Client: An arginine sits on a helix of my target, beside a phenylalanine and a tryptophan. What does a nanobody need to fit there? The target is a DUF2218 domain-containing protein from Frigoribacterium.

Target sequence: MITATATVHTAHDAAGLFWLSRRLLSEHVAARVDEGQYLVQLADAGTVLLTETPEMLRFDVVVRDELSARRTRRALSAALHRLSPGAVSAMTWQVDALGSEPLPA

Starting nanobody: EVQLVESGGGLVQPGRSLTLSCAASGFTSDSDDTGWYRQAPGKQRELVAAIDDRGTGYGDSVKGRFTISRDNAKNSIYLQMNSLRPEDTALYYCARERSSLGEPIKYVWGQGTQVTVSS

Folding the sequences together gives this model.
């Protein structure tokens, strides 16, 4: 299992982040798990943890392997583009090594 | 139980304006997220405008033409629709999102008000 994190920024201000978050939540099954935190079920990408901040939207996911991580990234990117074309100004994607990164010898 | 009633829909010519109203009755919470949705024939319901304590947001196809507002004293939200186009033709719903920690997000829907824009 590996953890991946997406950080999404918009070309617009906080209103753009608000809209993108609301569109995503309105089109998917979701549950609020804390202030500004939601578990969102994406059709082809599984469940992602959305965290809203004033500066960006953060998505965290646990997947089986790197192929699944790439599939989730594609599905998330496609979903955001569909919901608000051109709104995403930057999306960074980081795979965190839950034991996949070599330990020093 | 909360009930939502939309009003203000109608048949109008392109370029005209309408104001939709959504009144809530029954027990409500000021912290509930609210929005306007629309459903055109043969399409899925889509979020058009949303408002909460943080601000407002609009879909790209309506930005600059539609304005959502809220009057907490009247427990009502409004959608001002200017420069209407034929593609705005749809059944318009207001909805309140209700969320409790650890539970699925629930929506309370009104019955809808029809907006028809025809030349």
């Amino acid at each position: 299992m590996i953890t991946a994190t997406a950080t999404v920024h918009t070309a617009h201000d906080a209103a753009g982040l608000f809209w993108l978050s609301r569109r995503l939540l309105s089109e998917h099954v979701a549950a609020r798990v804390d202030e500004g935190q939601y578990l969102v079920q994406l059709a082809d990408a599984g469940t992602v943890l959305l965290t809203e901040t004033p500066e960006m939207l953060r998505f965290d996911v646990v997947v089986r392997d790197e192929l699944s991580a790439r599939r989730t990234r594609r599905a998330l990117s496609a979903a955001l583009h569909r919901l608000s074309p051109g709104a995403v100004s930057a999306m960074t994607w980081q795979v965190d090594a839950l034991g996949s990164e070599p330990l020093p010898a | 139980e909360v009930q939502l009633v939309e009003s203000g829909g109608g048949l109008v010519q392109p370029g005209r304006s309408l104001t939709l109203s959504c009144a809530a009755s029954g027990f409500t919470s000021d912290s509930d997220d609210t929005g306007w949705y629309r459903q055109a024939p043969g399409k899925q319901r889509e979020l058009v405008a949303a408002i909460d304590d943080r601000g407002t947001g609009y879909g790209d196809s309506v930005k600059g033409r539609f304005t959502i507002s809220r009057d907490n004293a009247k427990n009502s939200i409004y959608l001002q629709m200017n420069s209407l186009r034929p593609e705005d033709t749809a059944l318009y719903y207001c909805a309140r999102e209700r969320s409790s920690l650890g539970e699925p997000i629930k929506y309370v829907w009104g019955q809808g008000t029809q907006v028809t824009v025809s030349s």

Consultant: All the structures and binding effects here are computed, and none is measured. Numbering runs sequentially along each chain, without an antibody scheme. Your arginine is target Arg22, which starts out in salt bridges with binder Asp33 and Glu97. The binder's CDR2 lies against target Phe18, its framework Leu47 against Trp19, and its CDR3 along the strand from Ala30 to Asp34. Each mutant is made from, and compared with, the best so far: the working design.

Client: What does R54I do in CDR2?

Consultant: Predicted binding is reduced. Binder Arg54 rests on target Phe18 and pairs with target Glu52, though it also lies near the like-charged Arg22. Isoleucine cannot form that salt bridge, a plausible cost, but the mutant has no reliable placement.

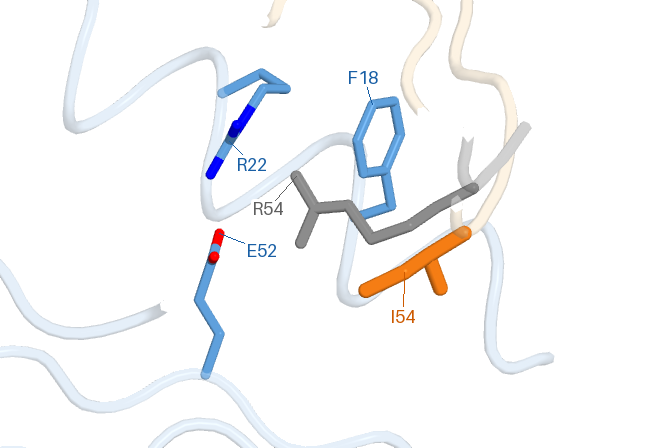
R54I beside target Phe18, Arg22 and Glu52, with the old side chain gray, the new one orange and target residues blue. Each close-up shows one of several predicted models, with close polar atoms joined by dashes; some don't hold up in repeat predictions, and the text doesn't count them.

Client: And G57W with Y58W?

Consultant: This is a far poorer predicted binder, with no dependable pose. Both CDR2 residues originally graze target Trp19, and Gly57 also brushes Phe18. There may be too little room for two tryptophans.

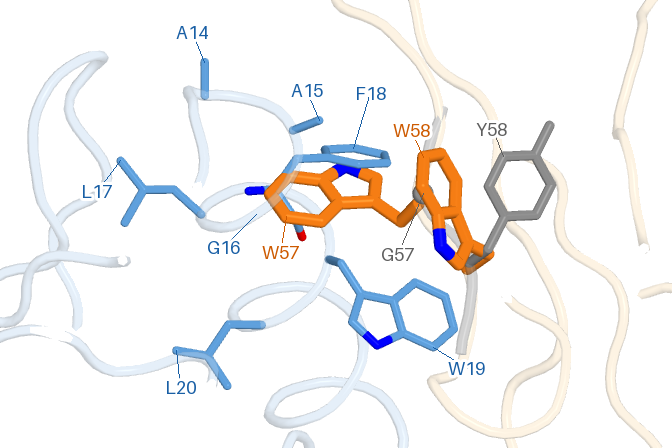
G57W and Y58W laid onto the earlier pose, near target Phe18 and Trp19.

Client: How about A50I with Y58V?

Consultant: Predicted binding is reduced. Binder Ala50 nestles against target Phe18 and Arg22, where a branched side chain might crowd them. The new contacts are uncertain, and losing the Tyr58 ring could also matter.

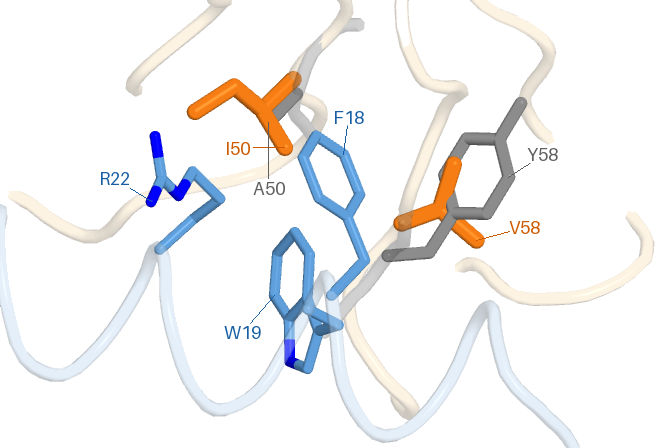
A50I and Y58V with target Phe18, Trp19 and Arg22.

Client: What about G59V?

Consultant: It makes a poorer predicted binder. Gly59 in CDR2 only skims target Trp19, and valine cannot be placed confidently. Added bulk or lost backbone freedom could be responsible.

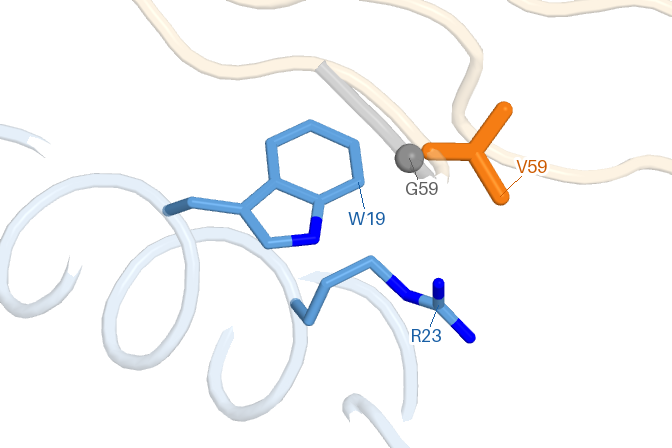
G59V with target Trp19 and Arg23.

Client: And D52Y?

Consultant: Predicted binding is reduced. Binder Asp52 lies against target Phe18. Tyrosine could in principle stack on that ring, but no trustworthy pose emerges, so it may be too large.

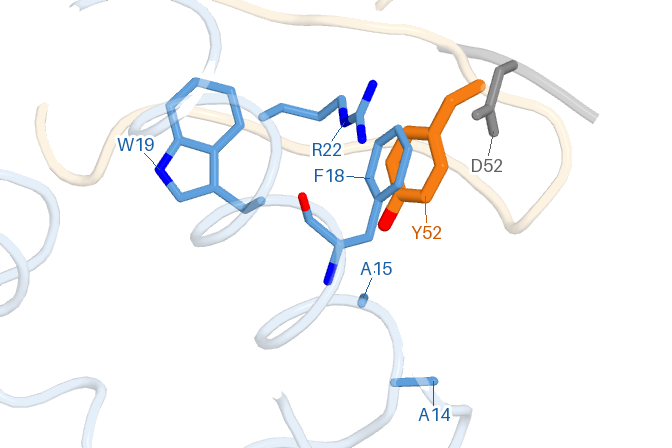
D52Y laid onto the earlier pose, near target Phe18, Trp19 and Arg22.

Client: What happens with A50W and D52M?

Consultant: The pair gives a poorer predicted binder. Two small side chains touching target Phe18 both grow, and the placement becomes uncertain. Crowding is again plausible, though neither edit can be singled out.

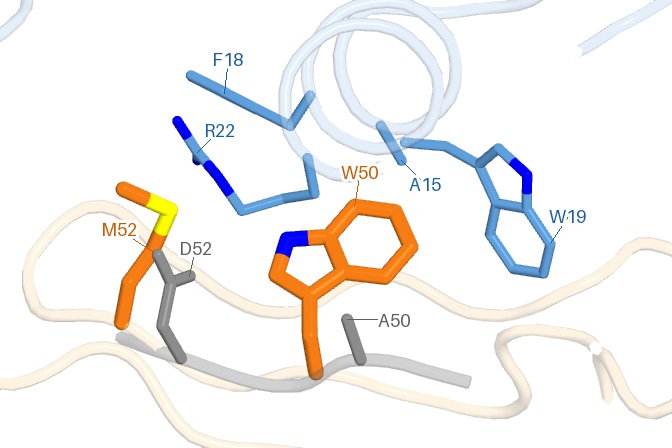
A50W and D52M with target Ala15, Phe18, Trp19 and Arg22.

Client: How does R54G fare?

Consultant: Predicted binding is reduced, with no clear pose. Glycine removes the side chain that reaches target Phe18 and Glu52. Together with R54I, this suggests that the arginine is useful in the starting design.

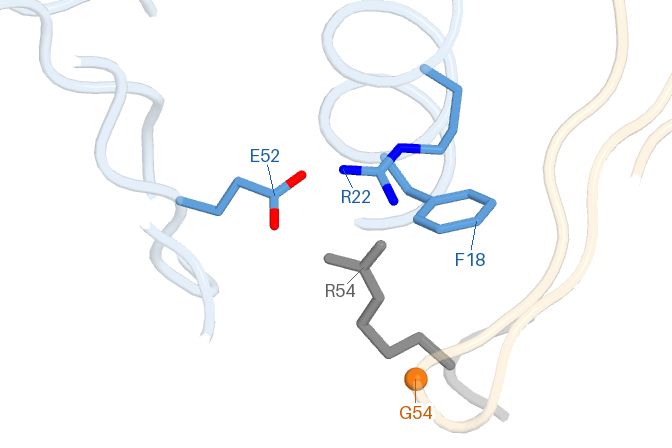
R54G with target Phe18, Arg22 and Glu52.

Client: In CDR3, what about Y107S?

Consultant: That mutant is a poorer predicted binder. Tyr107 only brushes target Leu25 and Ser26, and serine's position is unresolved, so the contacts do not explain the loss.

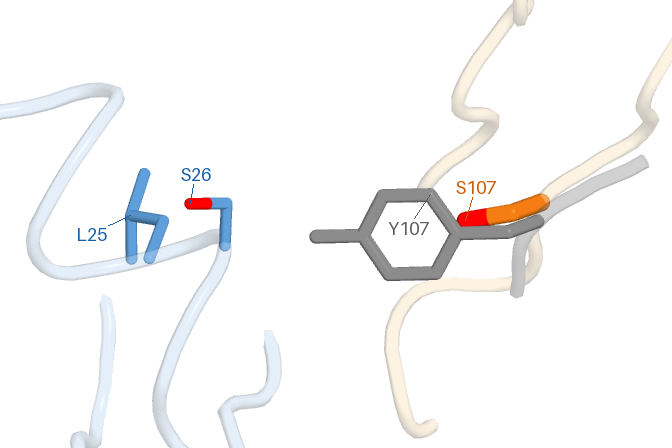
Y107S with target Leu25 and Ser26.

Client: And E97D with S99G?

Consultant: Predicted binding is essentially unchanged, so the start remains the working design. The shortened CDR3 residues lose their respective contacts, a salt bridge to target Arg22 and packing against target Arg32. Binder Asp52 now pairs with Arg22, which may compensate.

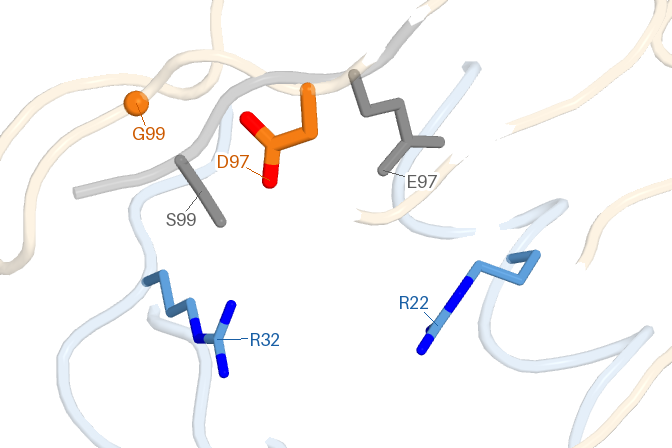
E97D and S99G with target Arg22 and Arg32.

Client: What does P104I do?

Consultant: Predicted binding is improved, and this becomes the working design. In CDR3, proline grazes target Ala30 and Ala31, whereas isoleucine settles against Val29. That hydrophobic contact may help, as may freeing the backbone from proline's ring. Meanwhile, binder Asp52 replaces Glu97 as a partner of target Arg22, and binder Ser99 loses its packing against Arg32.

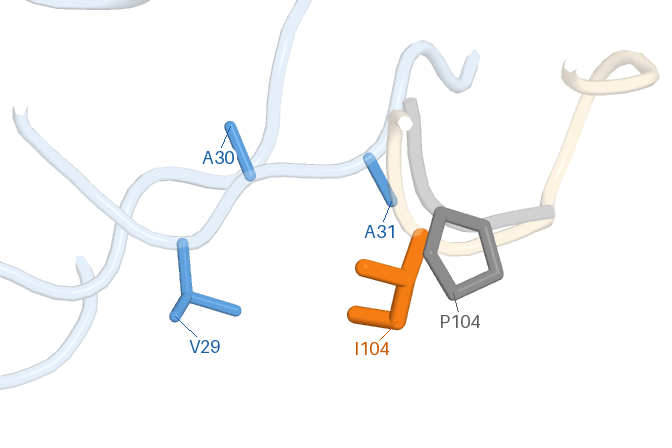
P104I with target Val29, Ala30 and Ala31.

Client: What about L101G?

Consultant: Predicted binding is greatly reduced. Leu101 in CDR3 lies across target Arg32, Val33 and Asp34, and the mutant has no reliable pose. Glycine removes that cover from the strand and probably loosens the loop.

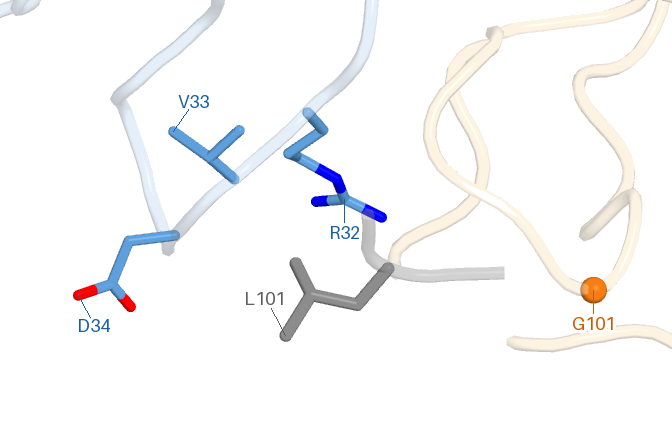
L101G laid onto the earlier pose, near target Arg32, Val33 and Asp34.

Client: And G55A with S100P?

Consultant: This is a better predicted binder, and both edits carry forward. Alanine's methyl group turns a glancing CDR2 contact with target Phe18 into packing. Ser100 has no steady contact, while Pro100 grazes target Arg32 and may stiffen CDR3. Binder Glu97 takes Arg22 back from Asp52, Ser99 returns to Arg32, and Tyr107 gains a hydrogen bond to the backbone of target Leu25. Either edit could account for the gain.

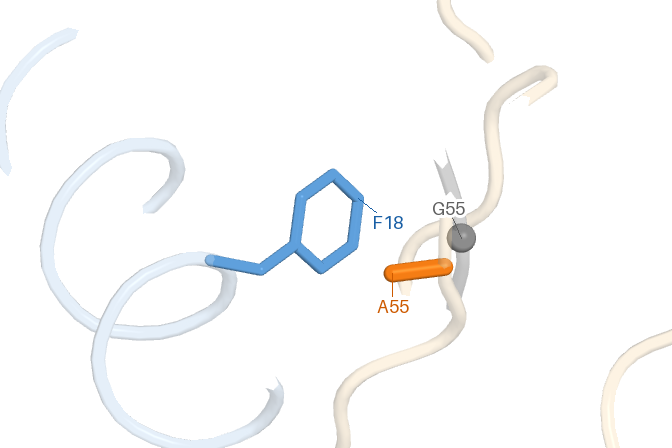
G55A with target Phe18.

Client: How do S99N and L101R fare?

Consultant: Together they reduce predicted binding. Asn99 keeps serine's packing and backbone hydrogen bond with target Arg32. Arg101 touches target Val33 and hydrogen-bonds to its backbone, but loses leucine's contacts with Arg32 and Asp34. That narrower coverage is a plausible cause, although the edit is not isolated.

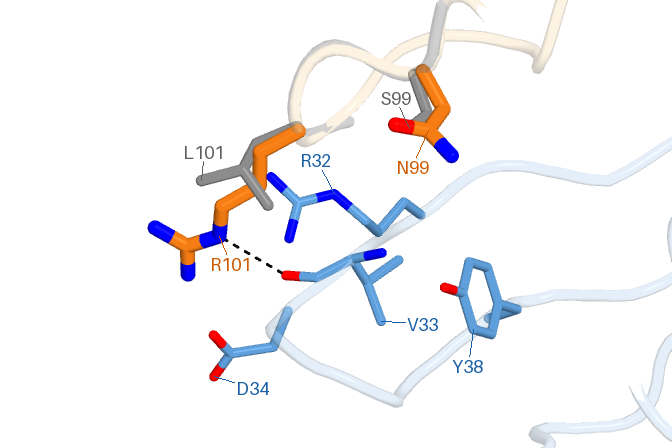
S99N and L101R with target Arg32, Val33, Asp34 and Tyr38.

Client: What about D33T with A55Y?

Consultant: Predicted binding is improved, and both join the working design. In CDR1, Thr33 trades aspartate's salt bridge for packing against target Phe18 and Arg22. Tyr55 keeps the Phe18 contact and extends to target Ala14. Elsewhere, binder Glu103 gains a backbone hydrogen bond with target Arg32, and Ile105 reaches Leu25. Binder Arg54 loses both its bridge to Glu52 and its unfavorable closeness to Arg22. Broader packing from the pair may outweigh the lost salt bridges.

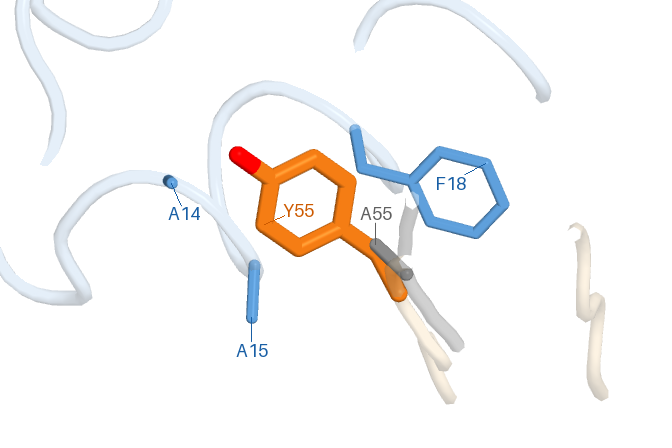
A55Y with target Ala14, Ala15 and Phe18.

Client: And I104V with Y107M?

Consultant: The result is a poorer predicted binder. By now Ile104 only skims target Val29, Ala30 and Ala31, and valine does likewise. Methionine lacks tyrosine's hydroxyl, loses the hydrogen bond to target Leu25 and finds no steady contact, which may explain the decline.

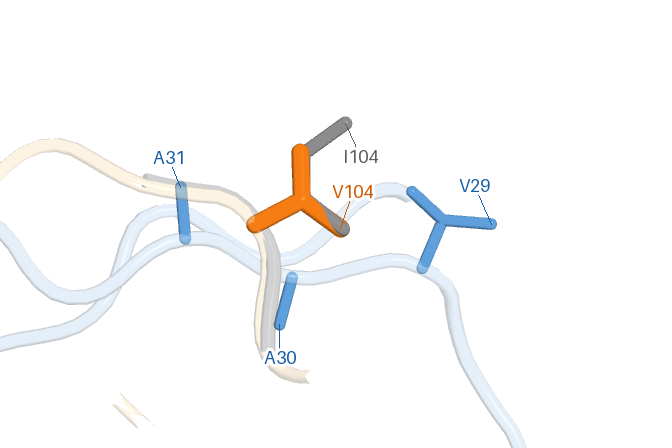
I104V with target Val29, Ala30 and Ala31.

Client: What do D52N and G102F do?

Consultant: They leave predicted binding about unchanged, and neither is kept. Asn52 rests on target Phe18 as aspartate does, suggesting that the charge is dispensable here. Phe102 preserves glycine's backbone hydrogen bond with target Arg32 and adds packing against Val33, while binder Leu101 regains contact with Arg32. The extra contacts bring no evident net benefit.

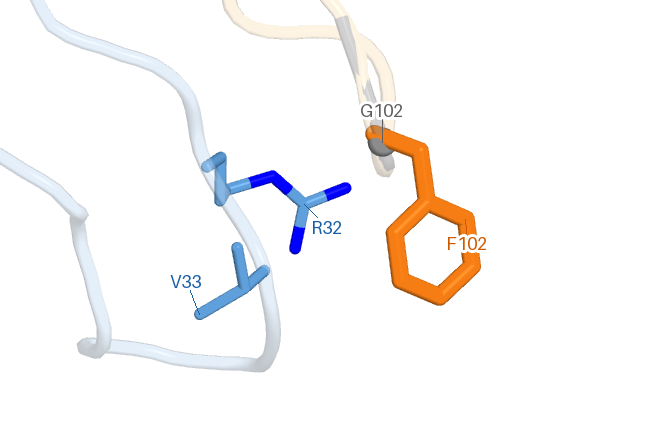
G102F with target Arg32 and Val33.

Client: How about E97W with I105A?

Consultant: Predicted binding is sharply reduced. Trp97 reaches target Leu25 and Tyr38 but gives up the salt bridge to Arg22. Ala105 keeps its backbone hydrogen bond with target Ala30 but loses isoleucine's packing against Leu25, Ala30 and Tyr38. Binder Thr33 and Asp52 form polar contacts with Arg22, yet Thr33 leaves Phe18, Leu101 leaves Asp34, and Glu103 loses its bond to Arg32. Since the Glu97 bridge is lost without harm in earlier mutants, I suspect the missing isoleucine or tryptophan's bulk.

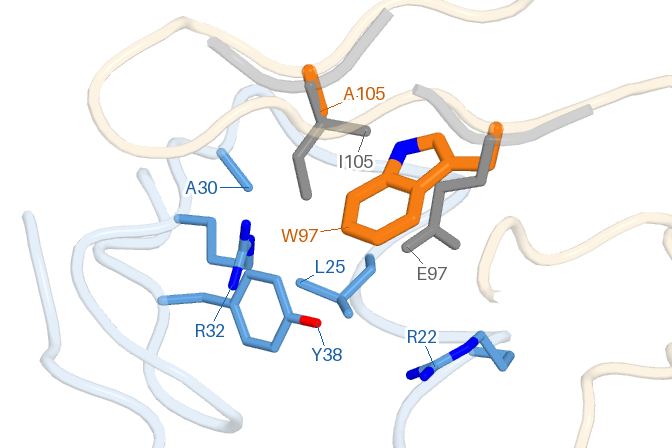
E97W and I105A with target Arg22, Leu25, Ala30, Arg32 and Tyr38.

Client: Which design is best overall?

Consultant: The working design carrying D33T, G55Y (by way of alanine), S100P and P104I. It is a far better predicted binder than the start, and its interface is modelled with confidence.

Its sequence: EVQLVESGGGLVQPGRSLTLSCAASGFTSDSDTTGWYRQAPGKQRELVAAIDDRYTGYGDSVKGRFTISRDNAKNSIYLQMNSLRPEDTALYYCARERSPLGEIIKYVWGQGTQVTVSS

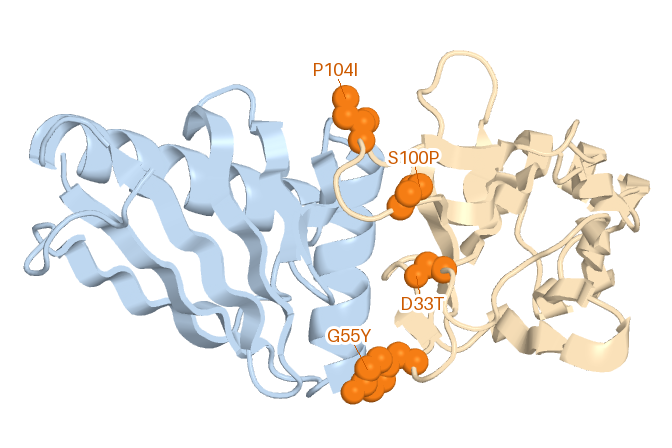
The whole final complex, with the target pale blue, the binder pale orange and side chains that differ from the start as orange spheres.

Client: So what does this target want from a binder?

Consultant: Around target Phe18 and Arg22, the predictions favor compact side chains, namely binder Thr33, Ala50 and Asp52, with an aromatic Tyr55 reaching Ala14. Arg22 has an acidic partner in every working design, finally Glu97. Framework Leu47 and Tyr37 cover more of that helix.

Along the target strand, they favor backbone hydrogen bonds from binder positions 102, 103 and 105, with hydrophobic bulk at Leu101 and probably Ile105. Isoleucine is preferred to proline at 104, and Tyr107 offers a hydrogen bond to target Leu25.

They disfavor stripping the side chain at 101, replacing Tyr107, and adding bulk at 52 or 59. Bulk at 50 and 57 also looks risky, though that evidence comes only from paired edits. Arg54 is best left alone, at least while it pairs with target Glu52.